# A nanobody against a Dyadobacter dehydratase

The target is 3-hydroxyacyl-[acyl-carrier-protein] dehydratase from Dyadobacter.

Target sequence: MFLNSLYTVRSIDQEEGVIMAEIRLDASHPIYRGHFPGMPVTPGVIQLEIVKEIMQQHLGRKLRLKNMRTCKFLQILNPEETPVVNIGIKFTDGEFLEVMSSGSFKETVYFKAQSSYA

Starting nanobody, numbered sequentially along the chain: QVQLVESGGGLVQAGGSLRLSCAASESISSFYAVGWFRQAPGPEREFVATIFLEYGLTYYRNSVKGRFTISRDNAKNTVYLQMNNMKPEDTAVYYCAAVVGSGGSLYDKTTYWGQGTQVTVSS

Modelled complex:
Amino acid sequence: MFLNSLYTVRSIDQEEGVIMAEIRLDASHPIYRGHFPGMPVTPGVIQLEIVKEIMQQHLGRKLRLKNMRTCKFLQILNPEETPVVNIGIKFTDGEFLEVMSSGSFKETVYFKAQSSYA
Amino acid sequence: QVQLVESGGGLVQAGGSLRLSCAASESISSFYAVGWFRQAPGPEREFVATIFLEYGLTYYRNSVKGRFTISRDNAKNTVYLQMNNMKPEDTAVYYCAAVVGSGGSLYDKTTYWGQGTQVTVSS
């Protein structure tokens, strides 16, 4: 949905239970319109949708959010200031797919979430 | 149509404090963001502080970090800017601004502005 529209995956590294993706945000995307002058902000729901999209692509599964156990947005993600974001995903596949995810760049963490998917 | 009314401006000595209020005509719990901007005599209105209301995230101009605090009171439909350790360079008209999405849409957002309140910091 947002893949190759709002963001592109620049690189991805995958091990068992771990996905590390580097993405690039498109600051000209229509979702950034209507914000304060000079301050585009990536909505939190979009940051979480990016995690889901990356997992679906690399697991080859359609995922449905079962439970959002925790979710913290720690810094405003402005694509003009931070166009490149590292998406870290740790997951365990059992009755549900249990996921720990984060978005960061250098020393800054923008969000962290713990969630489960069916 | 959202209306925003600023109050709390005035004259203050350098090193002093003021608290600005921005009262909204609608529930701010439905707003995407509320921010403060300022305009001194000169070229343009500059960003001061923003609160992203869904999660309470705040963002500040570097020159005001540690001195200014943005906060909210959802029950009063009001956003505040507490300004401490004020400096003459903080002298400006301060504007409240709000980003409001139609029906919660991420794409259909409008920015509303208040009329402004004068803040003057004497040396």
């Amino acid at each position: 949905m947002f893949l190759n529209s709002l963001y592109t995956v620049r690189s991805i590294d995958q091990e068992e239970g771990v996905i590390m993706a580097e993405i690039r945000l498109d600051a000209s995307h229509p979702i950034y319109r209507g914000h304060f002058p000079g301050m585009p902000v990536t909505p939190g729901v979009i940051q979480l949708e990016i995690v889901k999209e990356i997992m679906q692509q690399h697991l080859g599964r359609k995922l449905r959010l079962k439970n959002m156990r925790t979710c913290k947005f720690l810094q405003i993600l402005n694509p003009e200031e931070t166009p490149v974001v590292n998406i870290g995903i740790k997951f365990t596949d059992g009755e549900f797919l249990e996921v720990m995810s984060s978005g960061s760049f250098k020393e800054t963490v923008y969000f962290k979430a713990q969630s489960s998917y069916a | 149509q959202v209306q925003l009314v600023e109050s709390g401006g005035g004259l203050v000595q350098a090193g002093g404090s003021l608290r600005l209020s921005c009262a909204a005509s609608e529930s701010i719990s439905s707003f995407y963001a509320v921010g403060w901007f300022r305009q001194a005599p000169g070229p343009e209105r500059e960003f001061v502080a923003t609160i992203f209301l869904e999660y309470g995230l705040t963002y500040y101009r570097n020159s005001v970090k540690g001195r200014f605090t943005i906060s909210r009171d959802n029950a009063k439909n009001t956003v505040y800017l507490q300004m401490n350790n004020m400096k003459p360079e903080d002298t400006a008209v301060y504007y409240c601004a709000a980003v409001v999405g139609s029906g919660g849409s991420l794409y259909d957002k409008t920015t509303y502005w208040g009329q402004g309140t004068q803040v003057t910091v004497s040396s």

Every structure and change in binding described here is a computational prediction, not an experimental observation.

## CDR2 and the end of CDR3

The first mutant combines Y55R, K109F and T111V, and the model rates it less likely to bind than the starting design. In that design, CDR2's Tyr55 rests on the target's Phe73, while CDR3's Lys109 and Thr111 hydrogen-bond to the target backbone at Ile31 and Gly34. Phenylalanine and valine side chains cannot make those bonds, but the mutant has no reliable pose, and the blame cannot be divided.

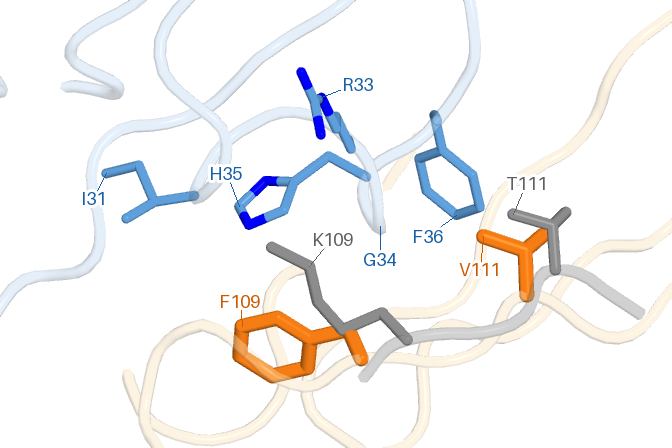
K109F and T111V beside target Ile31 and Arg33 to Phe36, with old side chains gray, new ones orange and target residues blue. These views use one predicted model apiece and draw its polar contacts as dashes; only those that persist from model to model count as bonds in the text.

Y55L alone also lowers the predicted chance of binding. Leucine keeps the position hydrophobic but gives up the ring that meets target Phe73. The model cannot place this mutant with confidence, so the cause is uncertain.

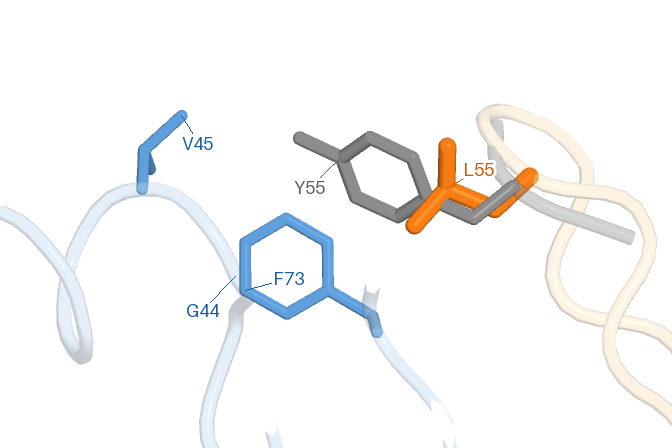
Y55L near target Gly44, Val45 and Phe73.

## Around the target's Phe36

With A33F in CDR1, the model finds binding less likely. Ala33 lies against Phe36, a target loop residue that several nanobody side chains surround. No dependable pose emerges, and I suspect there is no room for a second ring.

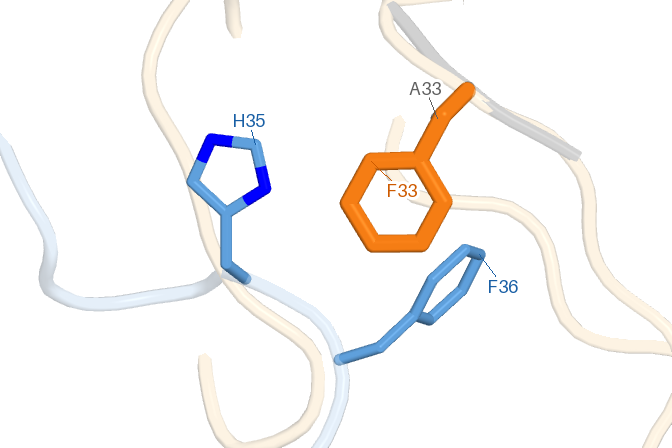
A33F overlaid on the earlier pose, with target His35 and Phe36.

A97H, at the base of CDR3, is likewise less likely to bind by the model. Ala97 touches the same target phenylalanine with just a methyl group. Histidine is bulkier and more polar, and either property could explain the uncertain docking.

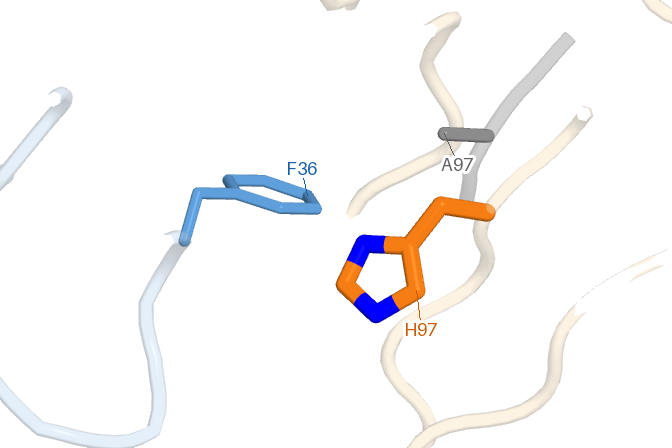
A97H beside target Phe36.

The predicted odds fall with G35N. The nanobody's Gly35 only grazes target Phe36, and the asparagine mutant has no settled pose. The absence of a side chain may be what leaves space for the target's ring.

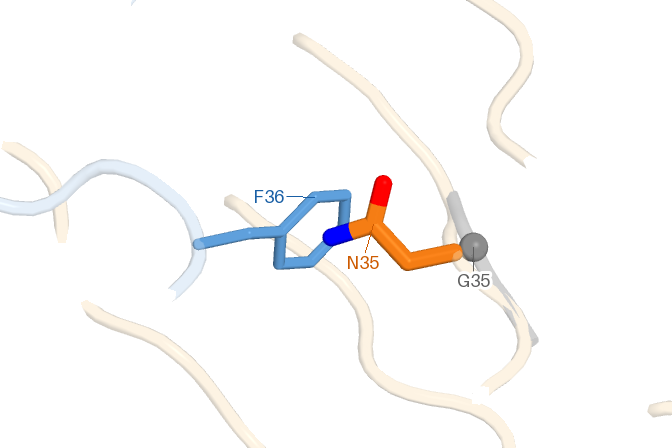
G35N overlaid on the earlier pose, with target Phe36.

T50F in CDR2 makes binding less likely in the model. Thr50 already contacts target Phe36 and Met39, so a phenylalanine plausibly crowds them, though no trustworthy pose confirms this.

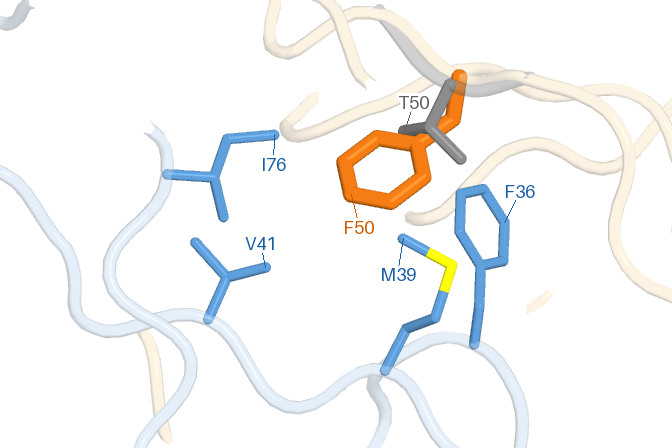
T50F overlaid on the earlier pose, with target Phe36, Met39, Val41 and Ile76.

## Across the three CDRs

Together, Y32F, Y55D and T111V leave the predicted likelihood of binding about the same. In CDR1, Phe32 keeps the tyrosine's contact with target His35 and adds Val41 and Pro43. Asp55 still touches target Phe73, and Val111 stays on target Phe36 but loses the hydrogen bond to Gly34. The nanobody's Glu54 gains a bond to the backbone of target Gly44. Gains and losses may cancel, and the starting design remains the running best.

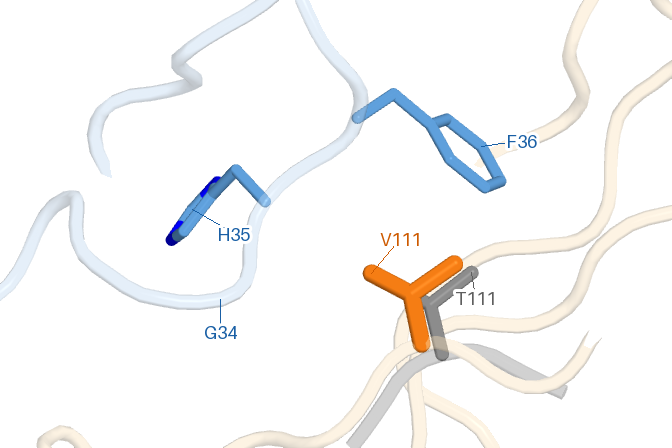
T111V beside target Gly34, His35 and Phe36.

On its own, Y55R is less likely to bind, according to the model. A long, charged side chain replaces the ring on target Phe73, and the docking becomes uncertain. This mutation could therefore have contributed to the first mutant's result.

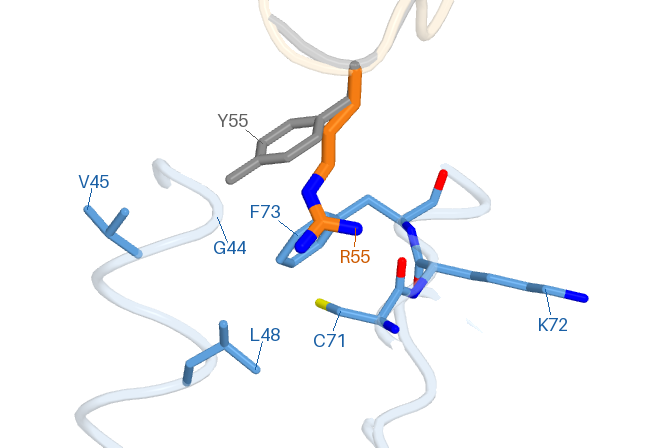
Y55R overlaid on the earlier pose, near target Gly44, Val45, Leu48 and Cys71 to Phe73.

The model also gives Y55G with A98L and T110L a lower chance of binding. Glycine removes the side chain that meets target Phe73, while the leucines enlarge CDR3 positions that only brush target Phe36 and Gly34. Without a credible pose, these effects cannot be separated.

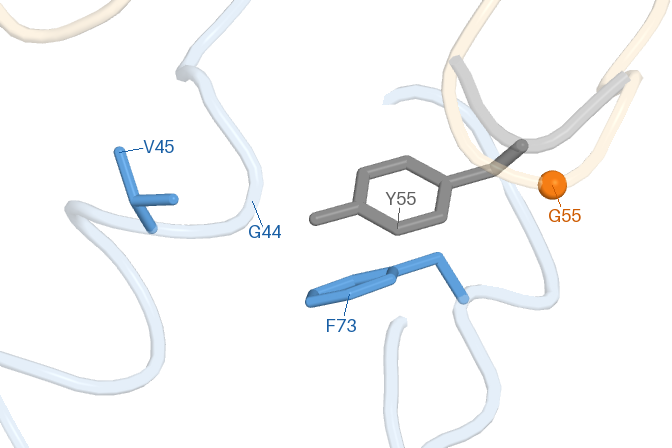
Y55G overlaid on the earlier pose, near target Gly44, Val45 and Phe73.

## The Phe36 loop and the Phe73 strand

G35A reduces the modelled likelihood of binding and leaves the pose unresolved. It adds only a methyl group near target Phe36. Taken with G35N, this suggests that the position needs glycine, whether for space or for the nanobody's own fold.

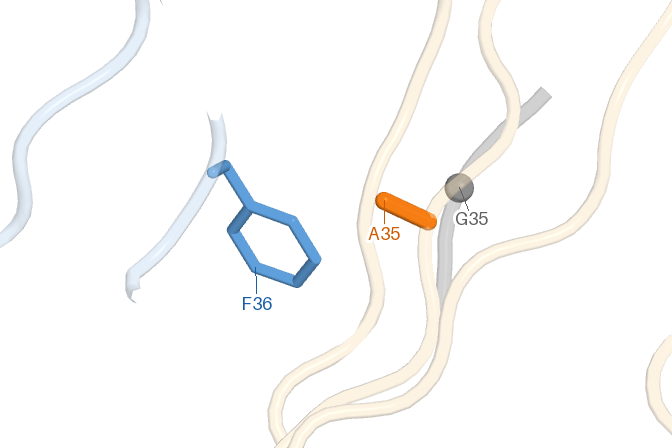
G35A beside target Phe36.

Binding is predicted to be less likely with V99A. Val99 in CDR3 lies against target His35 and Phe36, and the model cannot dock the alanine version convincingly. Trimming the branched side chain probably removes useful packing.

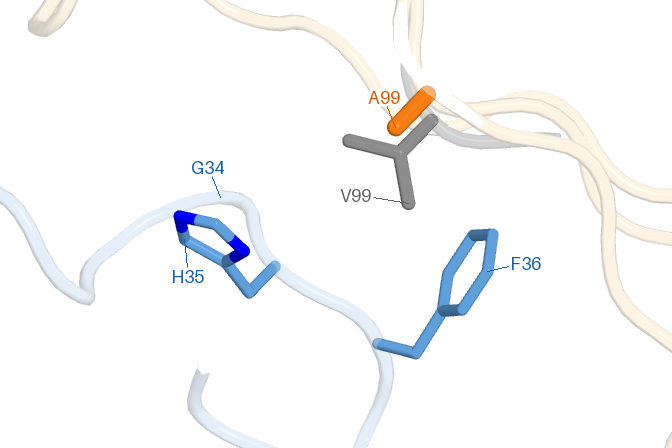
V99A beside target Gly34, His35 and Phe36.

L57N in CDR2 comes out of the model less likely to bind. Leu57 covers a hydrophobic patch formed by target Phe73, Leu74 and Ile76. Asparagine is similar in size but polar, so a poor chemical match is a reasonable guess for the unsettled pose.

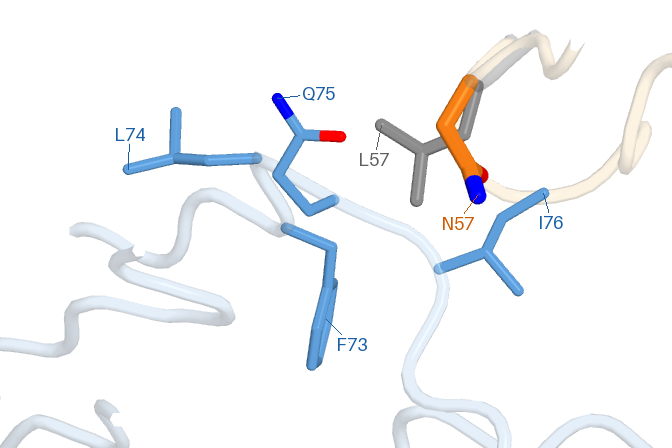
L57N overlaid on the earlier pose, with target Phe73 to Ile76.

## CDR1, CDR2 and the target surface from Val41 to Ile76

F52Y is far more likely to bind, by the model, and becomes the running best. Phe52 in CDR2 has no persistent target contact, whereas Tyr52 packs against target Val41 and Ile76. The nanobody's Glu54 now hydrogen-bonds to the backbone of target Gly44 and Val45, at the start of a helix, where free amide groups typically welcome a carboxylate. Its Tyr59 loses a bond to target Glu81. The added hydroxyl has no identified partner on the target, so it may work by reseating CDR2.

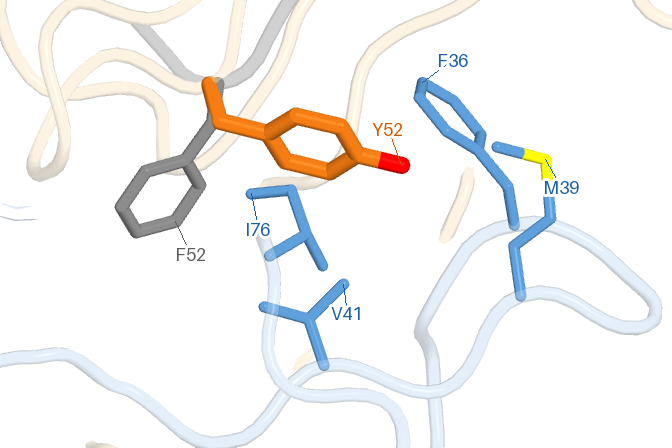
F52Y among target Phe36, Met39, Val41 and Ile76.

Adding L57F and V99Y to this running best makes predicted binding far less likely. Leu57 here touches target Phe73, Leu74 and Gln75, and Val99 touches target His35 and Phe36. Either new ring could overfill its site, but no reliable pose shows which. Given the earlier mutants, both positions seem suited to medium-sized aliphatic residues.

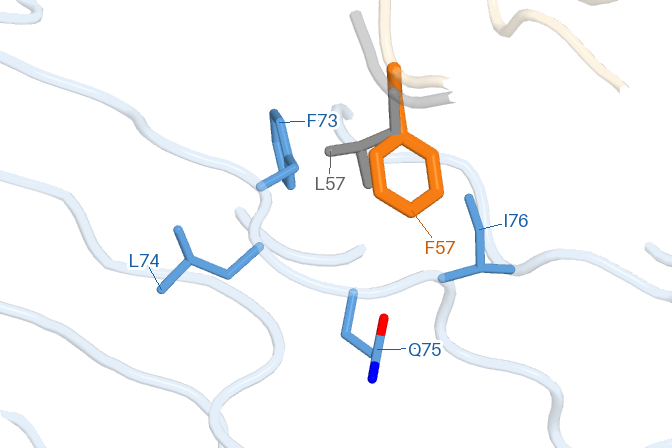
L57F overlaid on the earlier pose, with target Phe73 to Ile76.

Y32F, now tried alone, raises the modelled chance of binding and is carried forward. In the F52Y design, Tyr32 has no steady hold on the target, while Phe32 settles against target His35, Val41 and Pro43. Losing the hydroxyl presumably lets the ring sit on this largely nonpolar surface. The gain comes even though the nanobody's Lys109 loses its bond to the backbone of target Ile31.

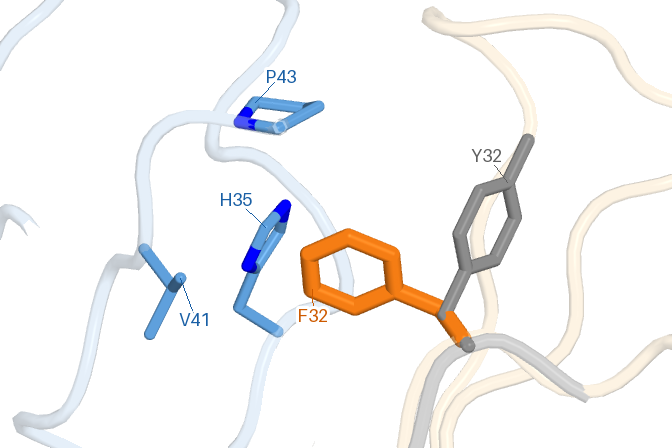
Y32F against target His35, Val41 and Pro43.

The model judges Y55L with S102R more likely to bind, and the pair joins the running best. By this stage Tyr55 touches target Val41, Phe73 and Ile76 and hydrogen-bonds to target Gln47 and the backbone of Thr42 and Gly44. Leu55 keeps only Phe73, but its neighbours pick up contacts: Glu54 with target Pro43, and Leu57 with target Phe73 and Ile76. Neither serine nor arginine at CDR3 position 102 contacts the target consistently. The contacts do not fully explain the gain. Since Y55L alone hurt the starting design, the difference may lie in Arg102 or in the mutations adopted since.

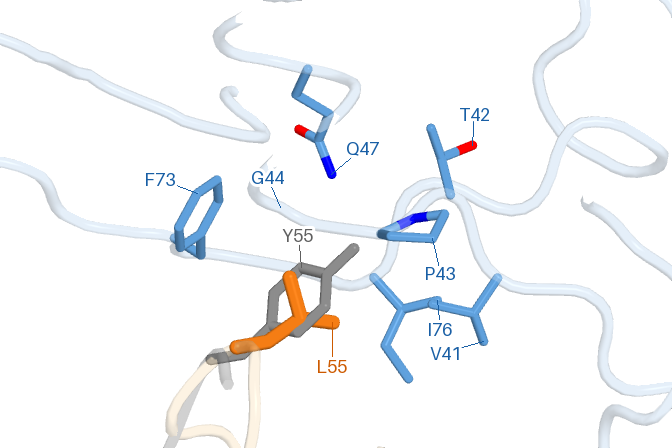
Y55L near target Val41 to Gly44, Gln47, Phe73 and Ile76.

With Y52R and Y59K, the predicted chance of binding drops sharply. Tyr52 lies on target Val41 and Ile76, and Tyr59 both packs against Ile76 and hydrogen-bonds to its backbone. The mutant cannot be placed with confidence. Two flexible, positive side chains probably suit this hydrophobic surface poorly, though neither is tested alone.

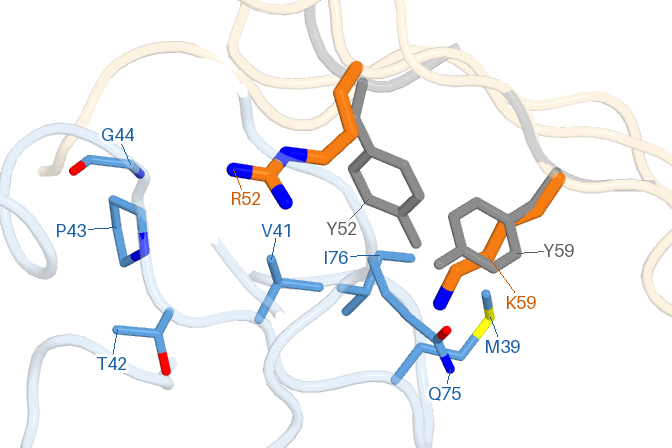
Y52R and Y59K overlaid on the earlier pose, near target Met39, Val41 to Gly44, Gln75 and Ile76.

## CDR3 and the Gly34 to Phe36 loop

A97G, S105N and T111I together are more likely to bind, by the model, and are kept. Thr111 in the running best hydrogen-bonds to the backbone of target Gly34 and His35 and touches Phe36. Ile111 gives up those bonds and packs against all three. Gly97 has only a glancing contact with target Phe36, which the framework's Trp113 now reaches and CDR1's Ala33 leaves. Position 105 has no lasting target contact before or after. The nanobody's Tyr59 gains target Met39, while it and Lys109 lose bonds to the target backbone. Repacking around Phe36 may outweigh the lost hydrogen bonds, but no single mutation can take the credit.

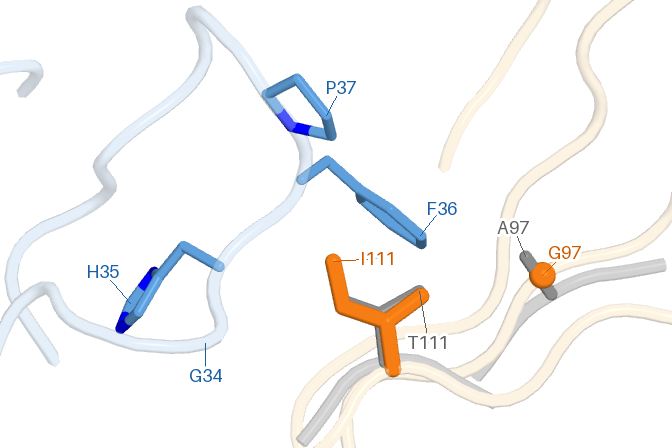
T111I and A97G beside target Gly34 to Pro37.

## The whole interface

The best design overall carries Y32F, F52Y, Y55L, A97G, S102R, S105N and T111I. It has a confidently modelled interface and is predicted to be far more likely to bind than the start.

Final sequence: QVQLVESGGGLVQAGGSLRLSCAASESISSFFAVGWFRQAPGPEREFVATIYLELGLTYYRNSVKGRFTISRDNAKNTVYLQMNNMKPEDTAVYYCGAVVGRGGNLYDKTIYWGQGTQVTVSS

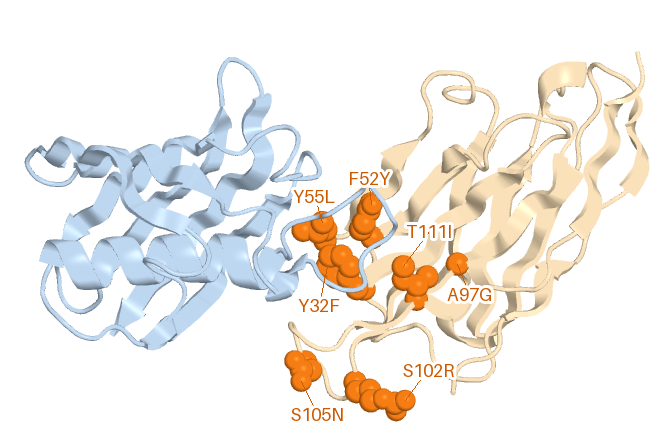
The final complex, with the target pale blue, the nanobody pale orange and side chains that differ from the start as orange spheres.

The predictions favor a closely fitted, mostly hydrophobic surround for the target's His35 and Phe36. On the nanobody, that means small residues at 33, 50 and 97, glycine at 35, valine at 99 and, with less certainty, isoleucine at 111. Framework Phe37, Phe47 and Trp113 cover target Phe36 and Met39, while CDR3's Leu106 and Tyr107 reach the target around Val45 and Pro30, respectively, though none of these five is varied.

The clearest predicted gains come from Tyr52 against target Val41 and Ile76, and from Phe32 against target His35, Val41 and Pro43. Glu54 supplies the hydrogen bonds to the backbone of target Gly44 and Val45, and Leu57 and Tyr59 cover the target's stretch from Phe73 to Ile76. The best residue at 55 appears to depend on the rest of the nanobody. The model argues against adding bulk at the small positions around target Phe36, shrinking Val99, making position 57 polar, or replacing both Tyr52 and Tyr59 with positively charged residues.